# Nanobody swaps against a HigB family toxin

The target was a type II toxin-antitoxin system HigB family toxin from Pseudomonadota.

Target sequence: MTHIISYGSISAFIKKHPGSKTSLNTWYQLTSKNNFPNYNALKEIFPSADVVKNDKGVSLTVFNIHGNKYRLIAAIHYNRNKLYIREILTHDEYDKGKWKSN

Starting nanobody, numbered sequentially along the chain: QVQLVESGGGLVQAGGSLTLSCVASGRTSRLKTMGWFRQAPGKEREFVAAISLSDGSTNYADSVKGRFTISRDDAKNTVYLQMNSLKPEETAVYYCAAMRIDFLQMQPELYAYWGQGTQVTVSS

In silico complex, binder last:
């Protein structure tokens, strides 16, 4: 079971973007119910997941939510089964790239 | 490692019927769900229907309920989409897709494999 930190950011994003609710709830259920020893195991459940680096060189994982409409950016500690939600963004906010400096 | 090939698309009059087929080949033992999506020009790809390969349960988009039926033939690794009472706004490229988890979900990002699509044109 993966321990997800910051469920509050999911609730806040759904309030601003109600159309994201089903997809974010599905993401949360699938993520919390599974154990991911590594990135390859993650991609078995989330084939659209990708690894990116921020401006400090930190590896982050990006999930597509509701097709191409939203992005969830997470820091994943595979050795401790913990996932930290860093940001949930619209497609446009993600493309602007401000998440890289946070 | 998995190929999905659609067939059965074409031109049909409004109110008519059409059956699409999707044959899965390769390492198909890992597939748990198969479904259909469609994309009209200038629009986002949208969910049409899905079927569980374990228990045969189905899910349909509201816009097609009662008119479309998804079914499967496990011996042939094939799923079908029977489309009845077709409307001009259902003109689109129809894509077969498959998921490695047993989940009747509408989210395209969970589908690992996709066909190249088959054109359906509904004339008025």

Nothing was measured in the lab: all structures and effects on binding were computed predictions.

## R30K/R100T/A112G

R30K, R100T and A112G came together in the first design, R30->K/R100->T/A112->G, which was likely a poorer binder than the reference (the best design so far, initially the starting nanobody). Binder R30 in CDR1 and R100 in CDR3 had both formed salt bridges with target E44. R100 had also hydrogen-bonded to the target K43 backbone, and A112 in CDR3 had rested on target P47. The variant could not be placed reliably, and no single swap could be blamed.

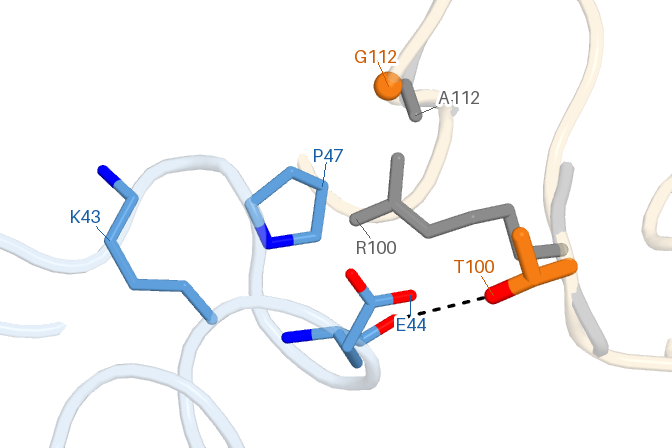
R100->T/A112->G near target K43, E44 and P47, with old side chains gray, new ones orange and target residues blue. Each close-up shows one of several predicted models, with close polar atoms joined by dashes; the text goes by what most predictions agree on, which may be fewer bonds.

## E109->S

The predicted effect of E109->S on binding was a large reduction. This CDR3 glutamate had lain against target N64, I65 and H66, hydrogen-bonding to the backbone of H66 and G67 and, through its own backbone, to S48. No dependable binding mode remained, perhaps because serine could not reach that loop.

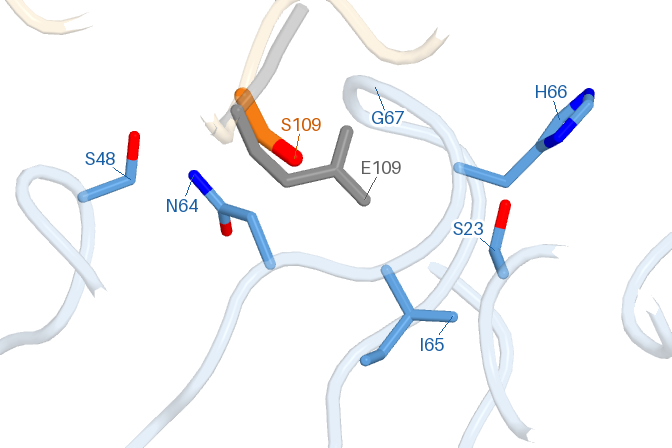
E109->S laid onto the earlier pose, with target S48 and N64 to G67.

## Y111->L

Y111->L appeared to have no effect on predicted binding. Either side chain at this CDR3 position only grazed target P47. Binder Q107 gained a hydrogen bond to target S23, while binder Q105 and A112 left target T26 and P47, respectively. The swap was not kept.

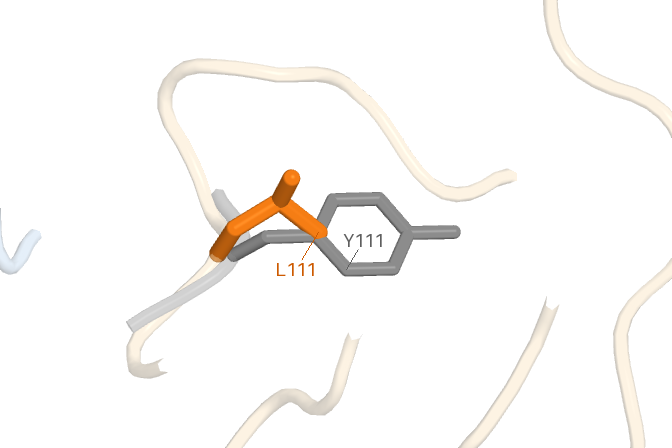
Y111->L, with no target residue close enough to draw.

## F103->V/P108->R/Y111->L

This design was likely a much poorer binder than the reference and had no reliable placement. In CDR3, F103 had covered target T26 and L30, and P108 had sat against target G67. Since Y111->L alone was neutral, suspicion fell on the smaller side chain at 103 or the long, charged one at 108.

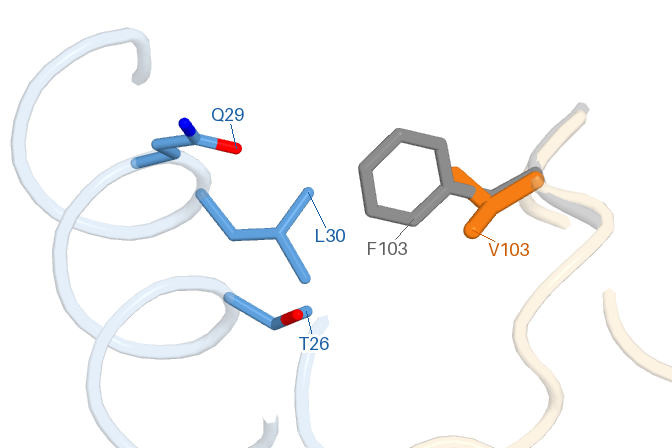
F103->V laid onto the earlier pose, with target T26, Q29 and L30.

## F103->S/Q105->Y/E109->D

The computed effect was a large reduction in binding, with the complex left uncertain. These CDR3 swaps removed the ring over target T26 and L30, enlarged the glutamine touching T26, and shortened the glutamate at the H66 loop. Their contributions could not be separated.

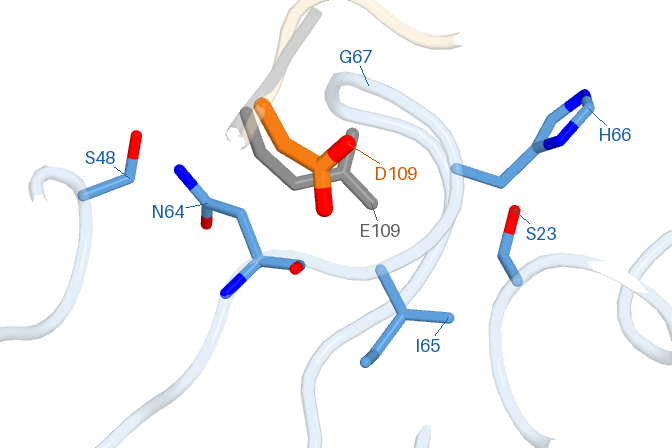
E109->D laid onto the earlier pose, with target S48 and N64 to G67.

## R100->V/Q107->D/Y111->A

These swaps appeared to impair predicted binding severely, leaving no trustworthy pose. Valine could not reproduce the salt bridge from binder R100 to target E44. Q107 in CDR3 had touched target S23 and hydrogen-bonded to T26, which a shorter aspartate might not reach.

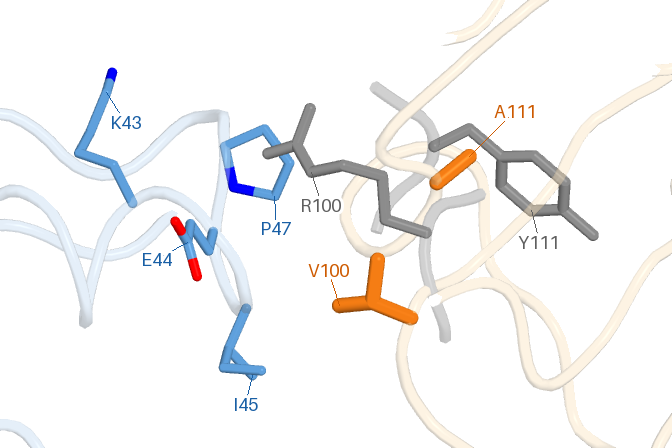
R100->V/Y111->A near target K43, E44, I45 and P47.

## R100->N/Q107->T/Y111->L

This design was likely a poorer binder than the reference, and its position on the target was unclear. It also gave up the positive charge facing target E44 and shortened the side chain at target S23 and T26. Either change was a more plausible cause than Y111->L, which was neutral alone.

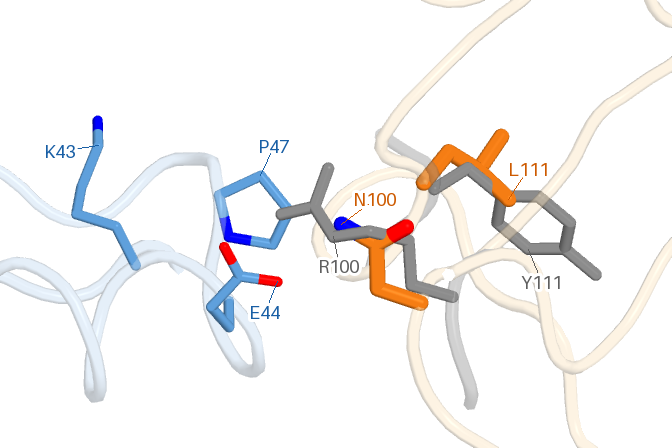
R100->N/Y111->L near target K43, E44 and P47.

## Q107->P

The modelled effect of Q107->P was a large reduction in binding, and no convincing complex emerged. Proline lacks the amide side chain suited to the hydroxyls of target S23 and T26, and it may also have bent CDR3 out of shape.

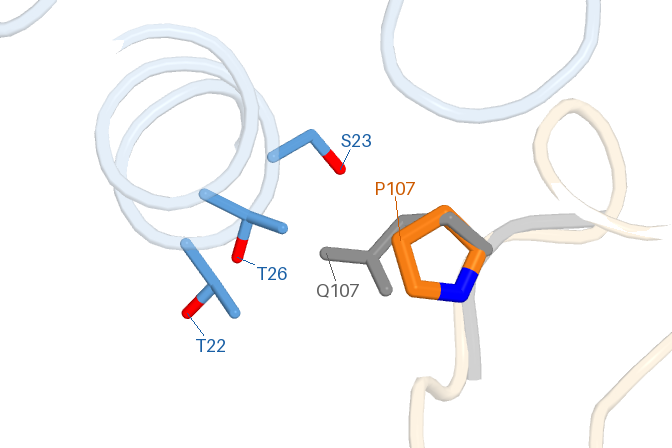
Q107->P beside target T22, S23 and T26.

## A112->I

A112->I appeared to impair predicted binding sharply. Alanine had fitted against target P47, whereas the variant had no reliable placement. A bulky, branched side chain may have crowded this spot.

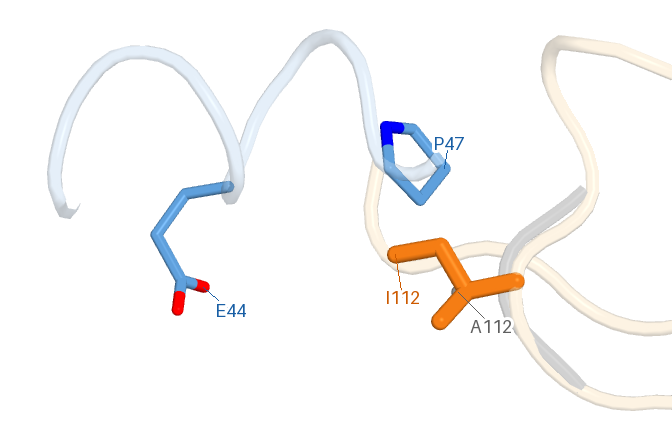
A112->I laid onto the earlier pose, with target E44 and P47.

## Y111->V

Y111->V likely made a far better binder and became the reference. Valine, like tyrosine, only brushed target P47, and binder F103, Q105 and A112 lost contact with target L30, T26 and P47, respectively. The contacts did not explain the gain. An effect on CDR3 shape was possible, though size alone seemed insufficient, since leucine had been neutral.

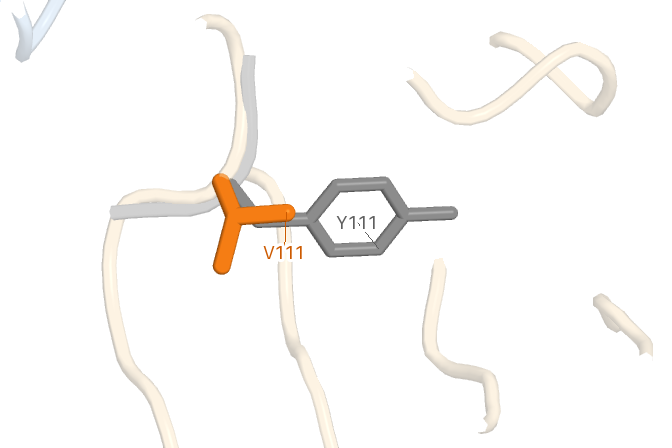
Y111->V, with no target residue near enough to show.

## I101->G

The predicted effect of I101->G, judged against the new reference, was a large reduction. This CDR3 isoleucine had nestled against target L30 and I45, while glycine scarcely reached I45. Binder F103 regained L30, but P108 left target G67. Lost hydrophobic packing probably mattered in this version of the loop.

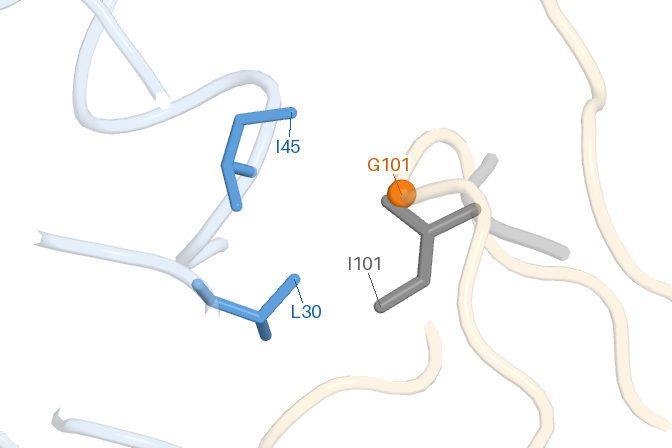
I101->G beside target L30 and I45.

## I101->F/E109->I/V111->A

This combination appeared to weaken predicted binding greatly and gave no dependable pose. It enlarged the side chain at target L30 and I45, trimmed the newly gained valine, and put a nonpolar group at the H66 loop. Losing the glutamate's hydrogen bonds was one plausible cause.

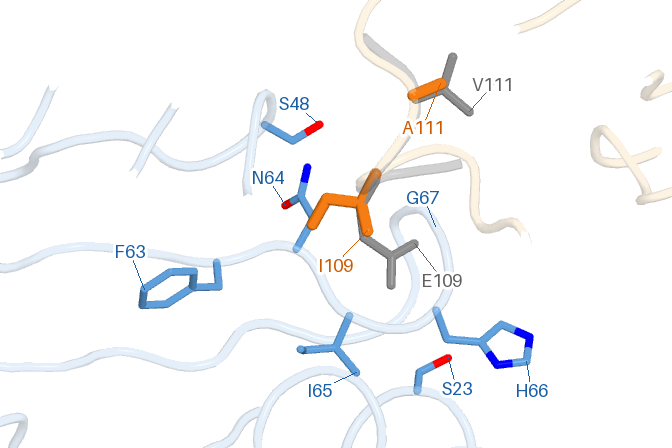
E109->I/V111->A laid onto the earlier pose, with target S23, S48 and F63 to G67.

## E109->D

E109->D likely made a much poorer binder than the reference, with no reliable placement. Aspartate kept the charge but was one methylene shorter. Together with the serine result, this suggested that bonding to the backbone of target H66 and G67 required glutamate's reach.

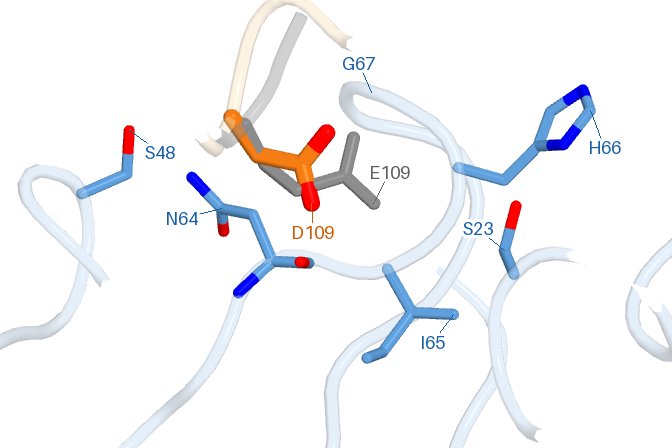
E109->D beside target S23, S48 and N64 to G67.

## S29->F/I101->G/F103->H

The computed effect was an improvement, and this design became the reference. Position 29 in CDR1 had no lasting target contact before or after, and G101 only skimmed target L30 and I45. Where F103 had touched just T26, H103 covered target T26 and L30 and hydrogen-bonded to Q29. The backbone of binder D102 gained a hydrogen bond to target K33, and binder Q105 met target T22.

The salt bridge from binder framework E44 to target K69 was lost, as were the binder R100 bond to target K43 and the P108 contact with target G67. Because I101->G alone had been harmful, its partners apparently compensated, though neither could be credited individually.

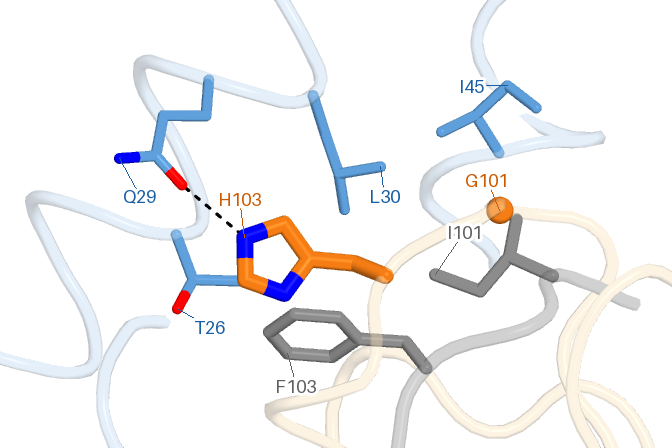
F103->H/I101->G near target T26, Q29, L30 and I45.

## D102->V

D102->V appeared to impair predicted binding severely, leaving the complex uncertain. This CDR3 aspartate had bonded to target K33 through its backbone, which valine retained, so that contact did not directly explain the loss. The acidic side chain may have supported the loop's shape or complemented the lysine's charge.

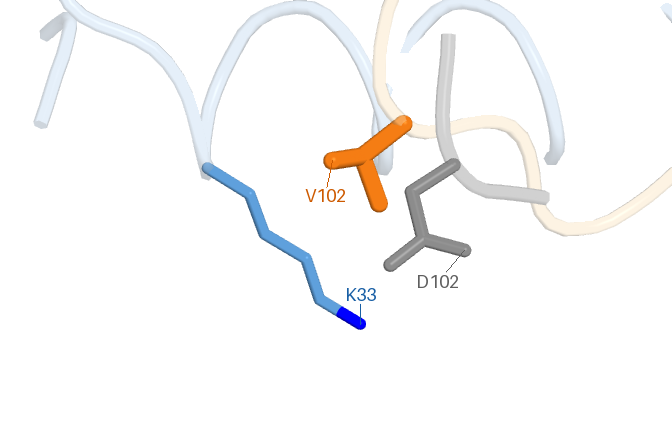
D102->V beside target K33.

## R30->G

R30->G likely made a far poorer binder than the reference. The arginine's salt bridge to target E44 vanished, and glycine made no sustained contact. Binder R100 also lost a hydrogen bond to that glutamate's backbone, suggesting that the arginines gripped it cooperatively.

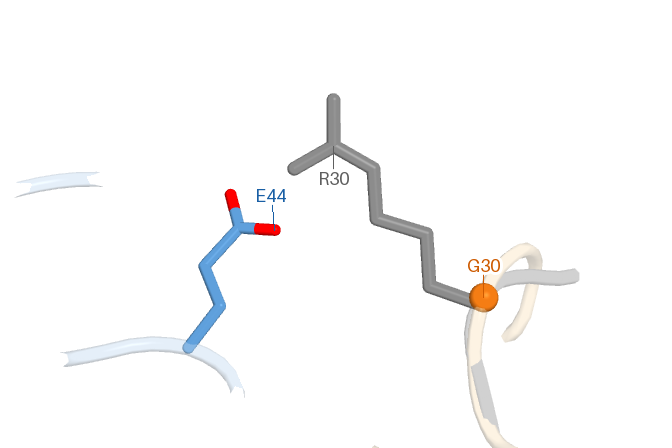
R30->G beside target E44.

## H103->I

The predicted effect of H103->I was an improvement, and it became the reference. Isoleucine stayed on target T26 and L30 but gave up the hydrogen bond to Q29, while the salt bridge from binder E44 to target K69 returned. Nonpolar packing seemed to suit this helix face better than histidine's polar ring.

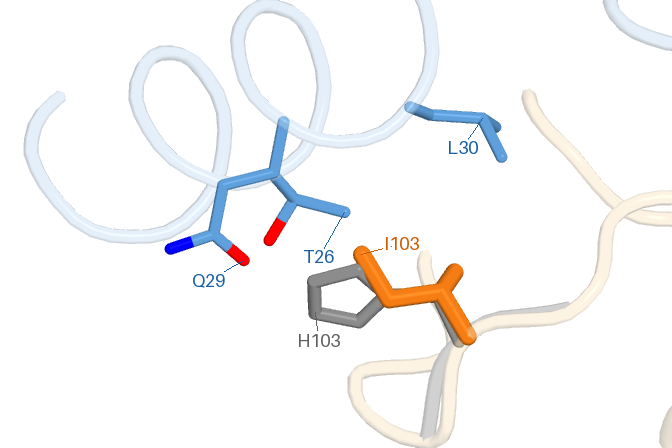
H103->I against target T26, Q29 and L30.

## I103->L/Q105->D/E109->T

These swaps appeared to reduce predicted binding greatly, and the variant could not be placed with confidence. They altered the side chains lying on target T26 and L30 and removed the glutamate at the H66 loop. Earlier single swaps made E109->T the leading suspect, although it was not isolated.

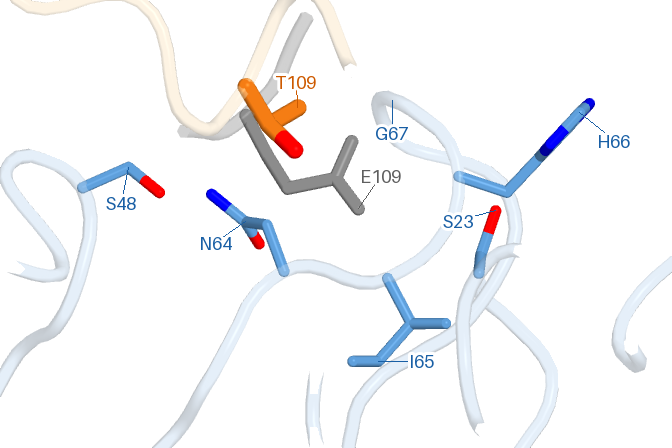
E109->T beside target S23, S48 and N64 to G67.

## L110->Y

L110->Y likely made a poorer binder than the reference. Leucine in CDR3 had packed against target L30 and F46. Tyrosine kept both, reached T26 and W27, and hydrogen-bonded to the side chain and backbone of S23. Binder I103 gained contact with target Q29 and E109 bonded to S23, but Q107 lost its own bond there. The added contacts did not explain the decline, though burying a larger, polar ring may have carried a cost.

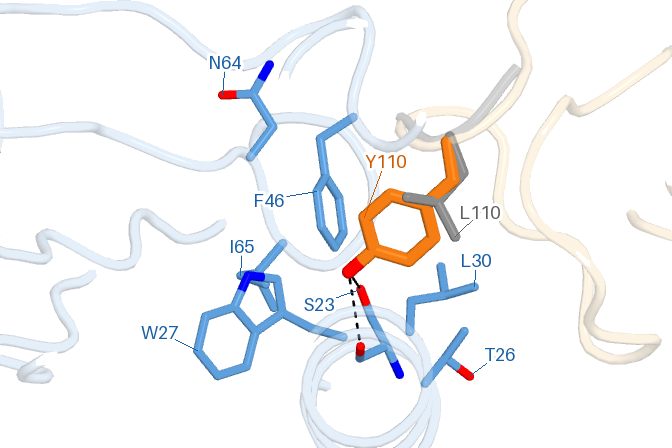
L110->Y among target S23, T26, W27, L30 and F46.

## The final design

The best design carried S29->F/I101->G/F103->I/Y111->V. It was predicted to bind far better than the starting nanobody, with a confidently modelled interface.

Final sequence: QVQLVESGGGLVQAGGSLTLSCVASGRTFRLKTMGWFRQAPGKEREFVAAISLSDGSTNYADSVKGRFTISRDDAKNTVYLQMNSLKPEETAVYYCAAMRGDILQMQPELVAYWGQGTQVTVSS

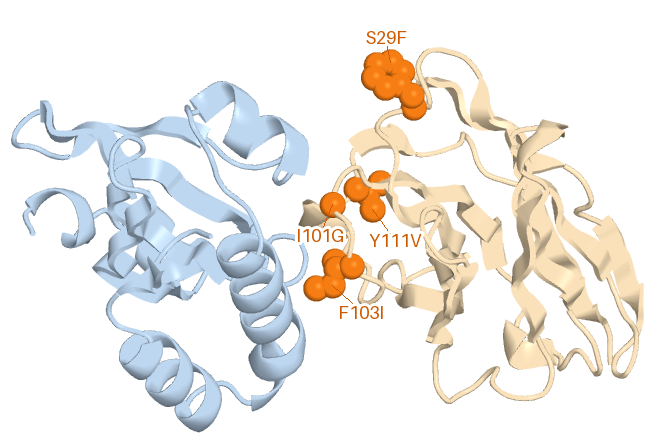
The final complex, with the target pale blue, the binder pale orange and side chains differing from the start as orange spheres.

## What the predictions favored

The predictions favored an interface carried mostly by CDR3. Binder E109 needed a full-length glutamate at the target N64 to G67 stretch, and every design replacing it fell sharply. Arginines at binder 30 and 100 paired with target E44, although only R30 was tested alone. Binder framework E44 added a salt bridge to target K69.

The patch formed by target T26, L30 and F46 suited moderate-sized nonpolar side chains, namely binder I103 and L110. Around it, the favored design kept D102 by target K33, Q105 on T26, and Q107 at S23 and T26. Valine was the preferred residue at binder 111 despite making little contact.

The predictions argued against shortening E109, removing the arginines, or placing valine at 102, proline at 107, tyrosine at 110 or isoleucine at 112. Glycine at 101 was tolerated only alongside other swaps, and extra contacts did not by themselves mean better predicted binding.